# Designing a minibinder against an Actinomycetota pentapeptide repeat protein

A phenylalanine on a loop near the target's C-terminus offers its ring to the binder, with a second phenylalanine and several polar and charged residues nearby. The target is a pentapeptide repeat-containing protein from an Actinomycetota bacterium, possibly just one domain of it. Nothing here is measured in a lab: structures and outcomes alike are computed.

Target sequence: MRLLKRTALAGLVFCALAGCGGASTSSTQDTIAPDAQCEAVADASCQGADLEGANFSGKDLSGIDFRRAHLVGANFSKANLTQANFYGADVSGANFADAILVRATFDGAKLTGADVQNTRITGASFKKADLVGAQFGGAFATDANFSGATGNDELTGAFLCKTTKPNGEVAGGSC

Starting binder, 78 residues: MEKSLKERLREYLYRFLEEEGKEGFLGRDPSMNRFLYELHKELRKEMARQYPSLSEVELNEAAEEALWEVRQELRAAQ

At the start, binder helix 3 meets the target's F159 and C-terminal tail, while helix 4 runs across F140, R120, R103 and D98. Each candidate is made from, and compared with, the baseline, meaning the best design so far. Edits always refer to binder residues.

## 1. R28N and E64S

With R28N and E64S, the candidate ranks better. Loop residue R28 has no stable contact, whereas N28 hydrogen-bonds to the target's Q117 and rests against G137. On helix 4, S64 gives up the glutamate's contacts with target T122 and F140 but keeps a hydrogen bond to T142. The smaller side chain may let the helix settle, since binder E65 gains a salt bridge to R120. Neither edit is tested alone, and both enter the baseline.

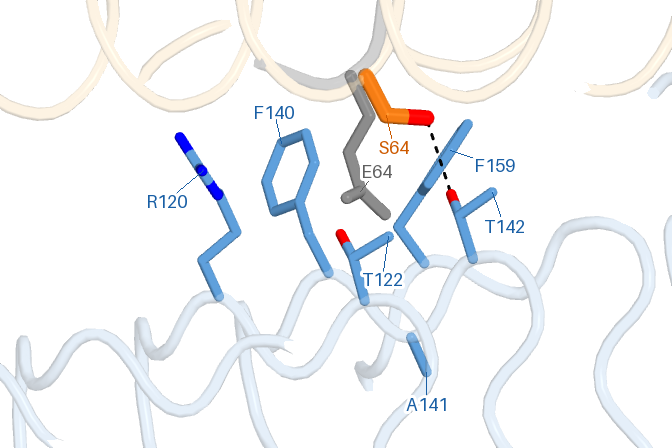
E64S near target T122, F140 and T142, with the old side chain gray, the new one orange and the target's residues blue. Throughout, dashed lines are the polar contacts of just the one model drawn; the text counts only contacts that most of the models share.

## 2. H40N, E61D and W68Y

H40N, E61D and W68Y together rank far worse. The candidate cannot be placed reliably, so only the old contacts offer clues. H40 lies against target F159, E61 forms a salt bridge with R103, and W68 covers I100, T119, R120 and F140. Each replacement is smaller and may fall short of its partners.

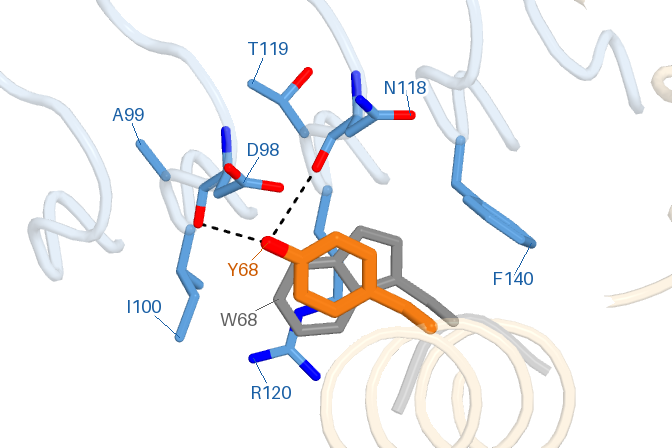
W68Y beside target I100, T119, R120 and F140.

## 3. N28G and H40L

Predicted affinity is far lower with N28G and H40L, and the binding position is uncertain. Glycine has no side chain to reach target Q117 and makes the loop more flexible. Leucine replaces the flat, polar ring beside F159 with a branched hydrocarbon. Either could be responsible.

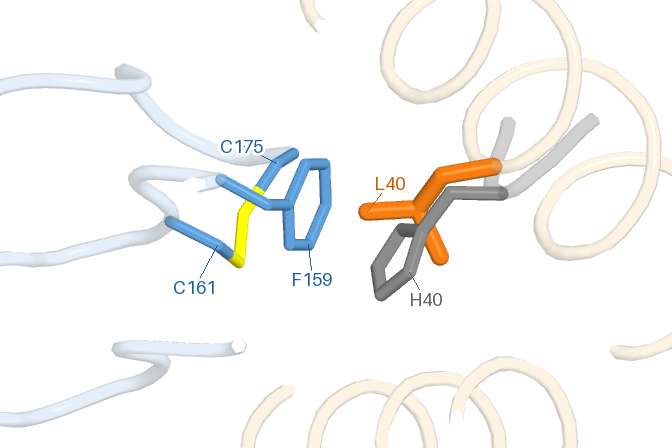
H40L near target F159, C161 and C175.

## 4. Y37T, E61R and R75E

The combination of Y37T, E61R and R75E ranks far lower, with no dependable model of the complex. Threonine is probably too short to replace Y37 against target F159 and L160. The other edits reverse the binder's charge in the salt bridges to R103 and D98, plausibly turning attraction into repulsion.

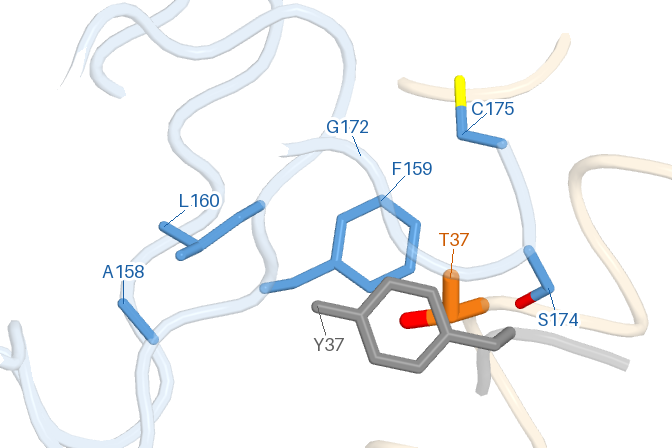
Y37T near target F159 and L160, with the variant laid onto the earlier design's pose.

## 5. L36R, H40Y and E61R

L36R, H40Y and E61R are expected to reduce affinity sharply, and the docking is unresolved. L36 and H40 both lie against target F159, so the edits bring a charge and a larger ring to that nonpolar surface. Arginine at 61 would again face positive R103.

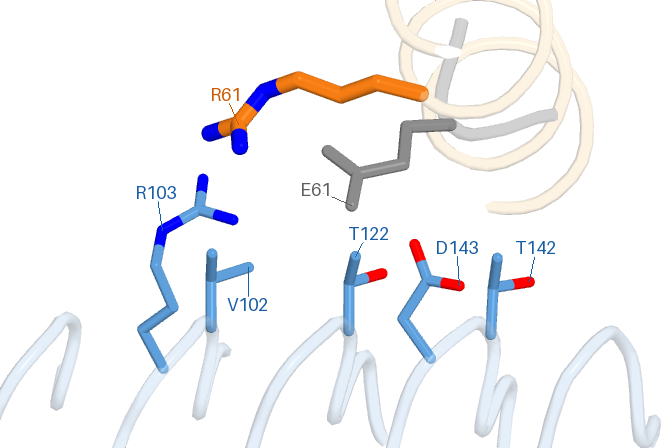
E61R near target R103, T122 and D143, with the variant laid onto the earlier design's pose.

## 6. E61Y and R75T

A candidate carrying E61Y and R75T ranks far worse. No reliable arrangement emerges, but neutral side chains cannot reproduce the salt bridges to target R103 and D98. Helix 4 may be losing an anchor toward each end of its contact surface.

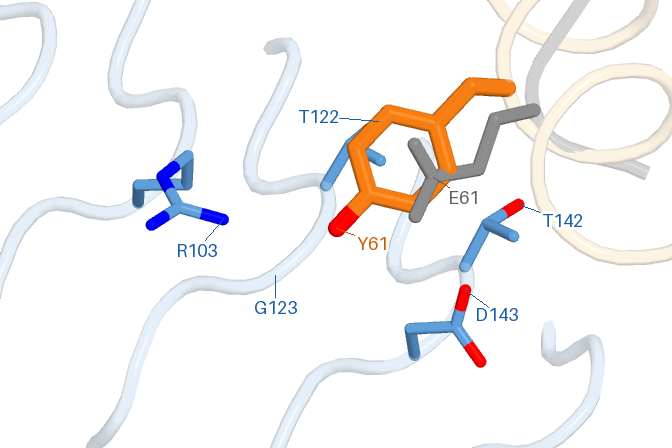
E61Y beside target R103, T122 and D143.

## 7. K41R and R44K

Predicted affinity is higher after K41R and R44K, both on helix 3. Position 41 has no lasting target contact before or after. R44 hydrogen-bonds to the backbone of target S174 in the baseline, and K44 bonds to that of C175 instead. Elsewhere, binder E61 comes against D143 and E56 loses its salt bridge to K162. These shifts do not clearly explain the gain. Both edits are carried forward.

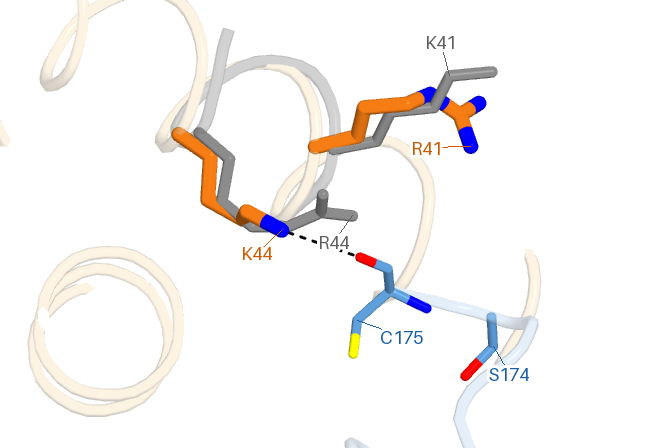
R44K and K41R near target S174 and C175.

## 8. H40I, E61N and L67K

With H40I, E61N and L67K, the design ranks far lower and has no trustworthy placement. The edits remove the ring beside target F159 and the charge facing R103. They also put a lysine where L67 meets F140, and burying its charge there would probably be costly.

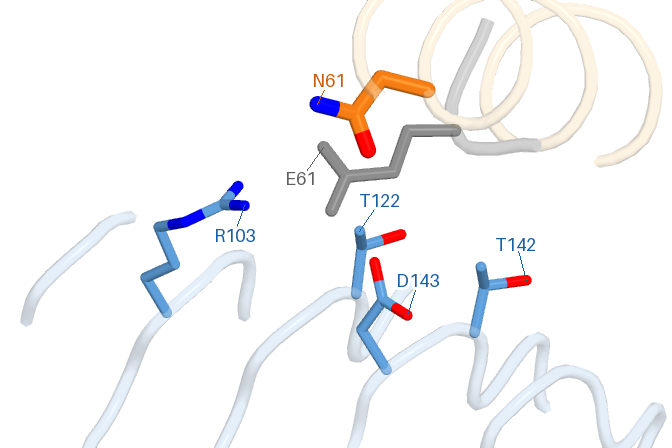
E61N near target R103 and D143, with the variant laid onto the earlier design's pose.

## 9. S4E, V57K and A66V

S4E, V57K and A66V are expected to enhance affinity. On helix 4, V57 only grazes target D143, while the longer, positive K57 forms a salt bridge with it, despite sitting near R103. Positions 4 and 66 make no persistent target contact. The new bridge is the most visible explanation, although effects on the binder's own helices may contribute. All three edits join the baseline.

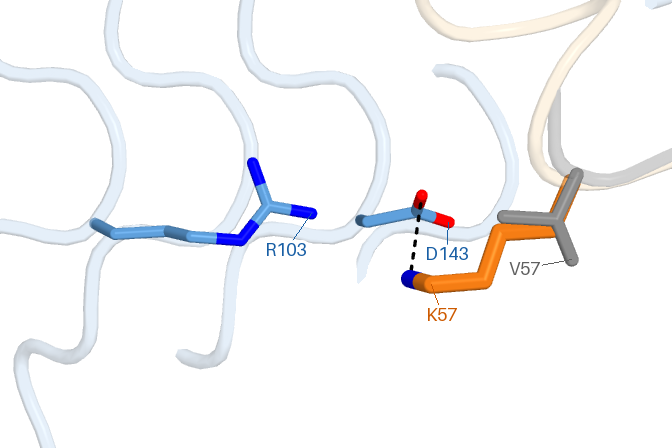
V57K near target R103 and D143.

## 10. R41N, K57N and E61R

The candidate with R41N, K57N and E61R ranks worse. N57 trades the bridge to target D143 for a hydrogen bond to K162. R61 takes over D143, but the pairing with R103 is gone, and position 41 still only brushes S174. Pairing with both target charges appears preferable to pairing with one.

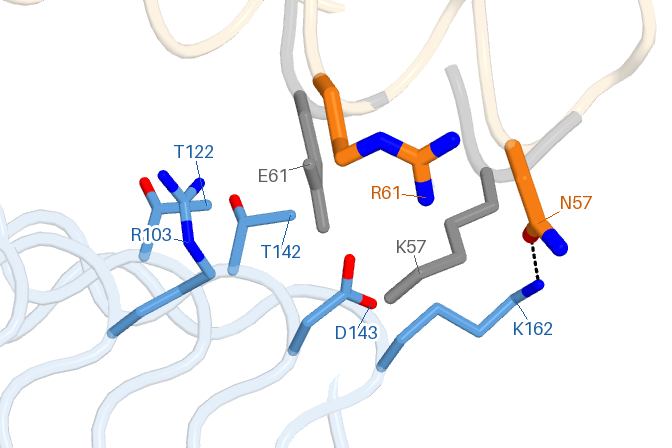
E61R and K57N near target R103, D143 and K162.

## 11. H40F and E61D

H40F with E61D gives lower predicted affinity. F40 keeps target F159 and adds C161 and C175. D61, however, loses R103 and T122 while staying near negative D143. The shorter acid seems to keep the repulsion without the attraction.

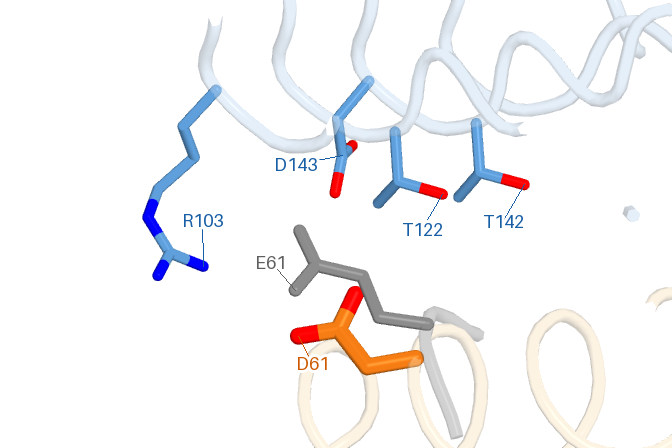
E61D near target R103, T122 and D143.

## 12. L36F, E65K and W68Y

L36F, E65K and W68Y rank far worse as a set, leaving the complex poorly defined. Phenylalanine may crowd target F159, and lysine puts a positive charge where E65 pairs with R120. Tyrosine probably cannot match both the breadth of W68 and its hydrogen bonds to the backbone of N118 and T119.

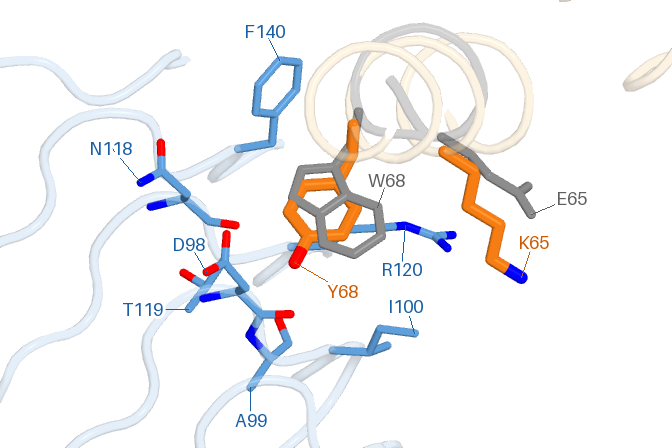
W68Y and E65K near target I100, R120 and F140, with the variant laid onto the earlier design's pose.

## 13. E56Q, E61I and R75K

Predicted affinity is much lower with E56Q, E61I and R75K. Position 56 loses only a marginal contact with target C175, and K75 still pairs with D98, though it leaves N118. I61 touches T122 but cannot pair with R103, and binder K57 loses its bridge to D143. Disruption of this charged cluster is a likely contributor.

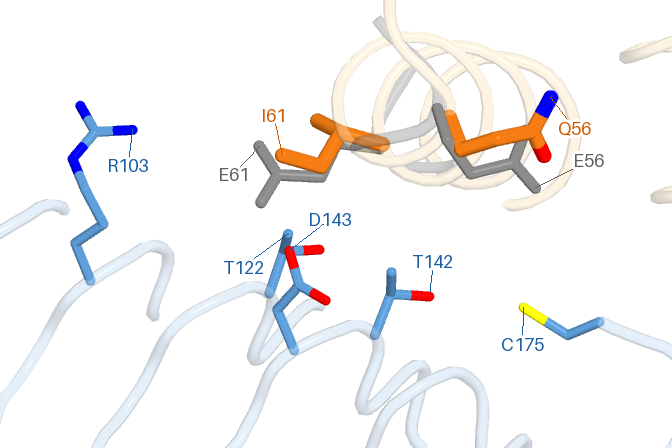
E61I and E56Q, with target R103, T122, D143 and C175.

## 14. H40F and N60I

Together, H40F and N60I rank lower. F40 again extends from target F159 to C161 and C175, while I60 extends from C161 to K162 and C175. Meanwhile, binder E61 loses its close fit against T122 and D143. Extra bulk near the tail may shift helix 4, so broader contact need not help.

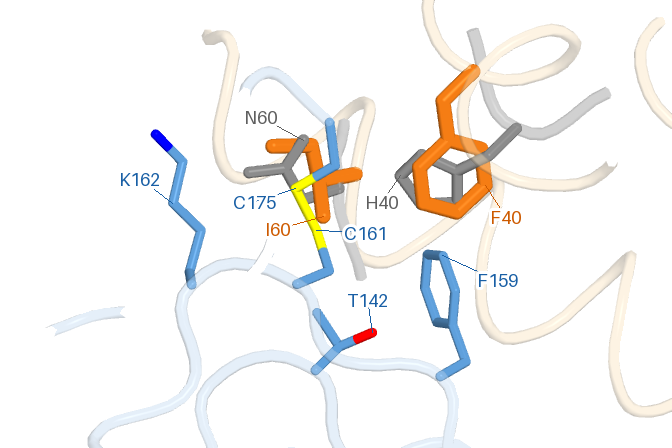
N60I and H40F near target F159, C161, K162 and C175.

## 15. K44V, R71L and R75N

K44V, R71L and R75N are expected to reduce affinity. V44 drops a faint contact with target C175. L71 stays against F140 but cannot hydrogen-bond to N118, and N75 reaches neither D98 nor N118. Long, polar side chains seem better suited to this edge of the site.

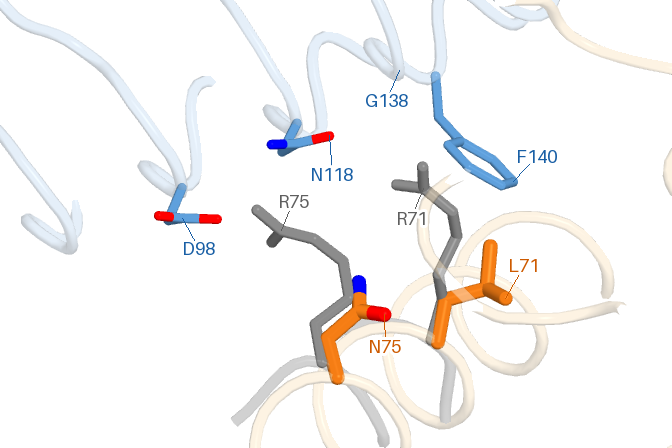
R71L and R75N near target D98, N118 and F140.

## 16. Y37W and E61I

The design ranks worse with Y37W and E61I. W37 keeps target F159 and reaches G172, but loses L160, including the backbone hydrogen bond, along with S174 and C175. With I61, the bridges to R103 and D143 disappear again. Losses on either helix could account for the result.

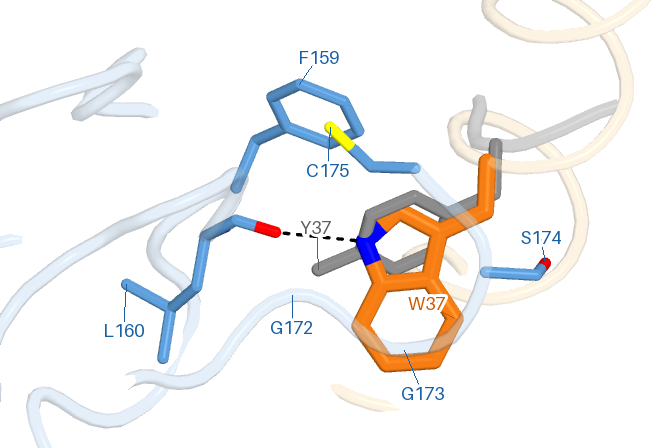
Y37W near target F159, L160, G172 and C175.

## 17. N28E and S64W

N28E and S64W leave predicted affinity far lower. E28 leaves target G137 and merely skims N118. W64 replaces the hydrogen bond to T142 with bulk against F140, T142 and C161. Binder H40 loses F159 and K57 loses D143, suggesting that the large ring wedges the interface apart.

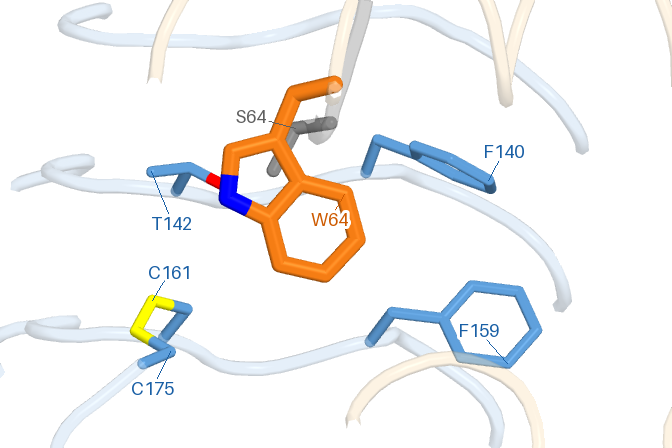
S64W near target F140, T142 and C161.

## The best design

Candidate 9 is the best overall, carrying S4E, R28N, K41R, R44K, V57K, E64S and A66V. It ranks far better than the start, and its interface is predicted with confidence.

Final sequence: MEKELKERLREYLYRFLEEEGKEGFLGNDPSMNRFLYELHRELKKEMARQYPSLSEKELNEAASEVLWEVRQELRAAQ

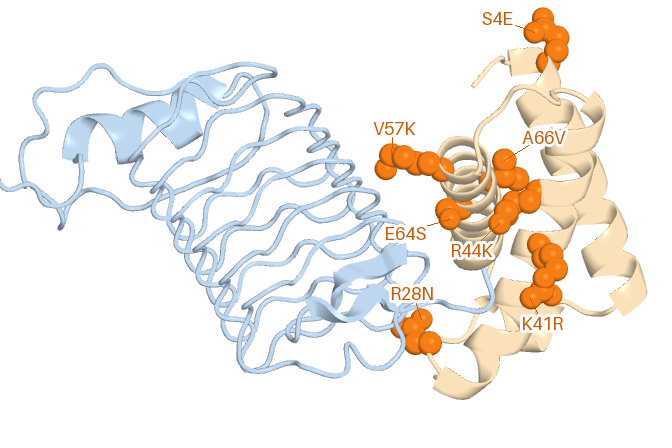
The final complex, with the target pale blue, the binder pale orange and the side chains that differ from the start as orange spheres.

## What this target wants

The predictions favor a close fit around both target phenylalanines: binder L36, Y37 and H40 against F159, and L67, W68 and R71 against F140. Y37 and W68 also hydrogen-bond to the target's backbone. Position 64 appears to suit a small polar residue, and loop position 28 an asparagine.

Around this core, the favored designs match the target's charges, with binder K57 facing D143, E61 facing R103, E65 facing R120 and R75 facing D98. Every candidate that replaces E61 or H40 ranks lower, although edits always come in groups and individual effects remain inferences. The predictions argue against shortening or reversing the charged partners, putting new charges against the phenylalanines, and adding bulk at 40, 60 or 64 simply to touch more of the target.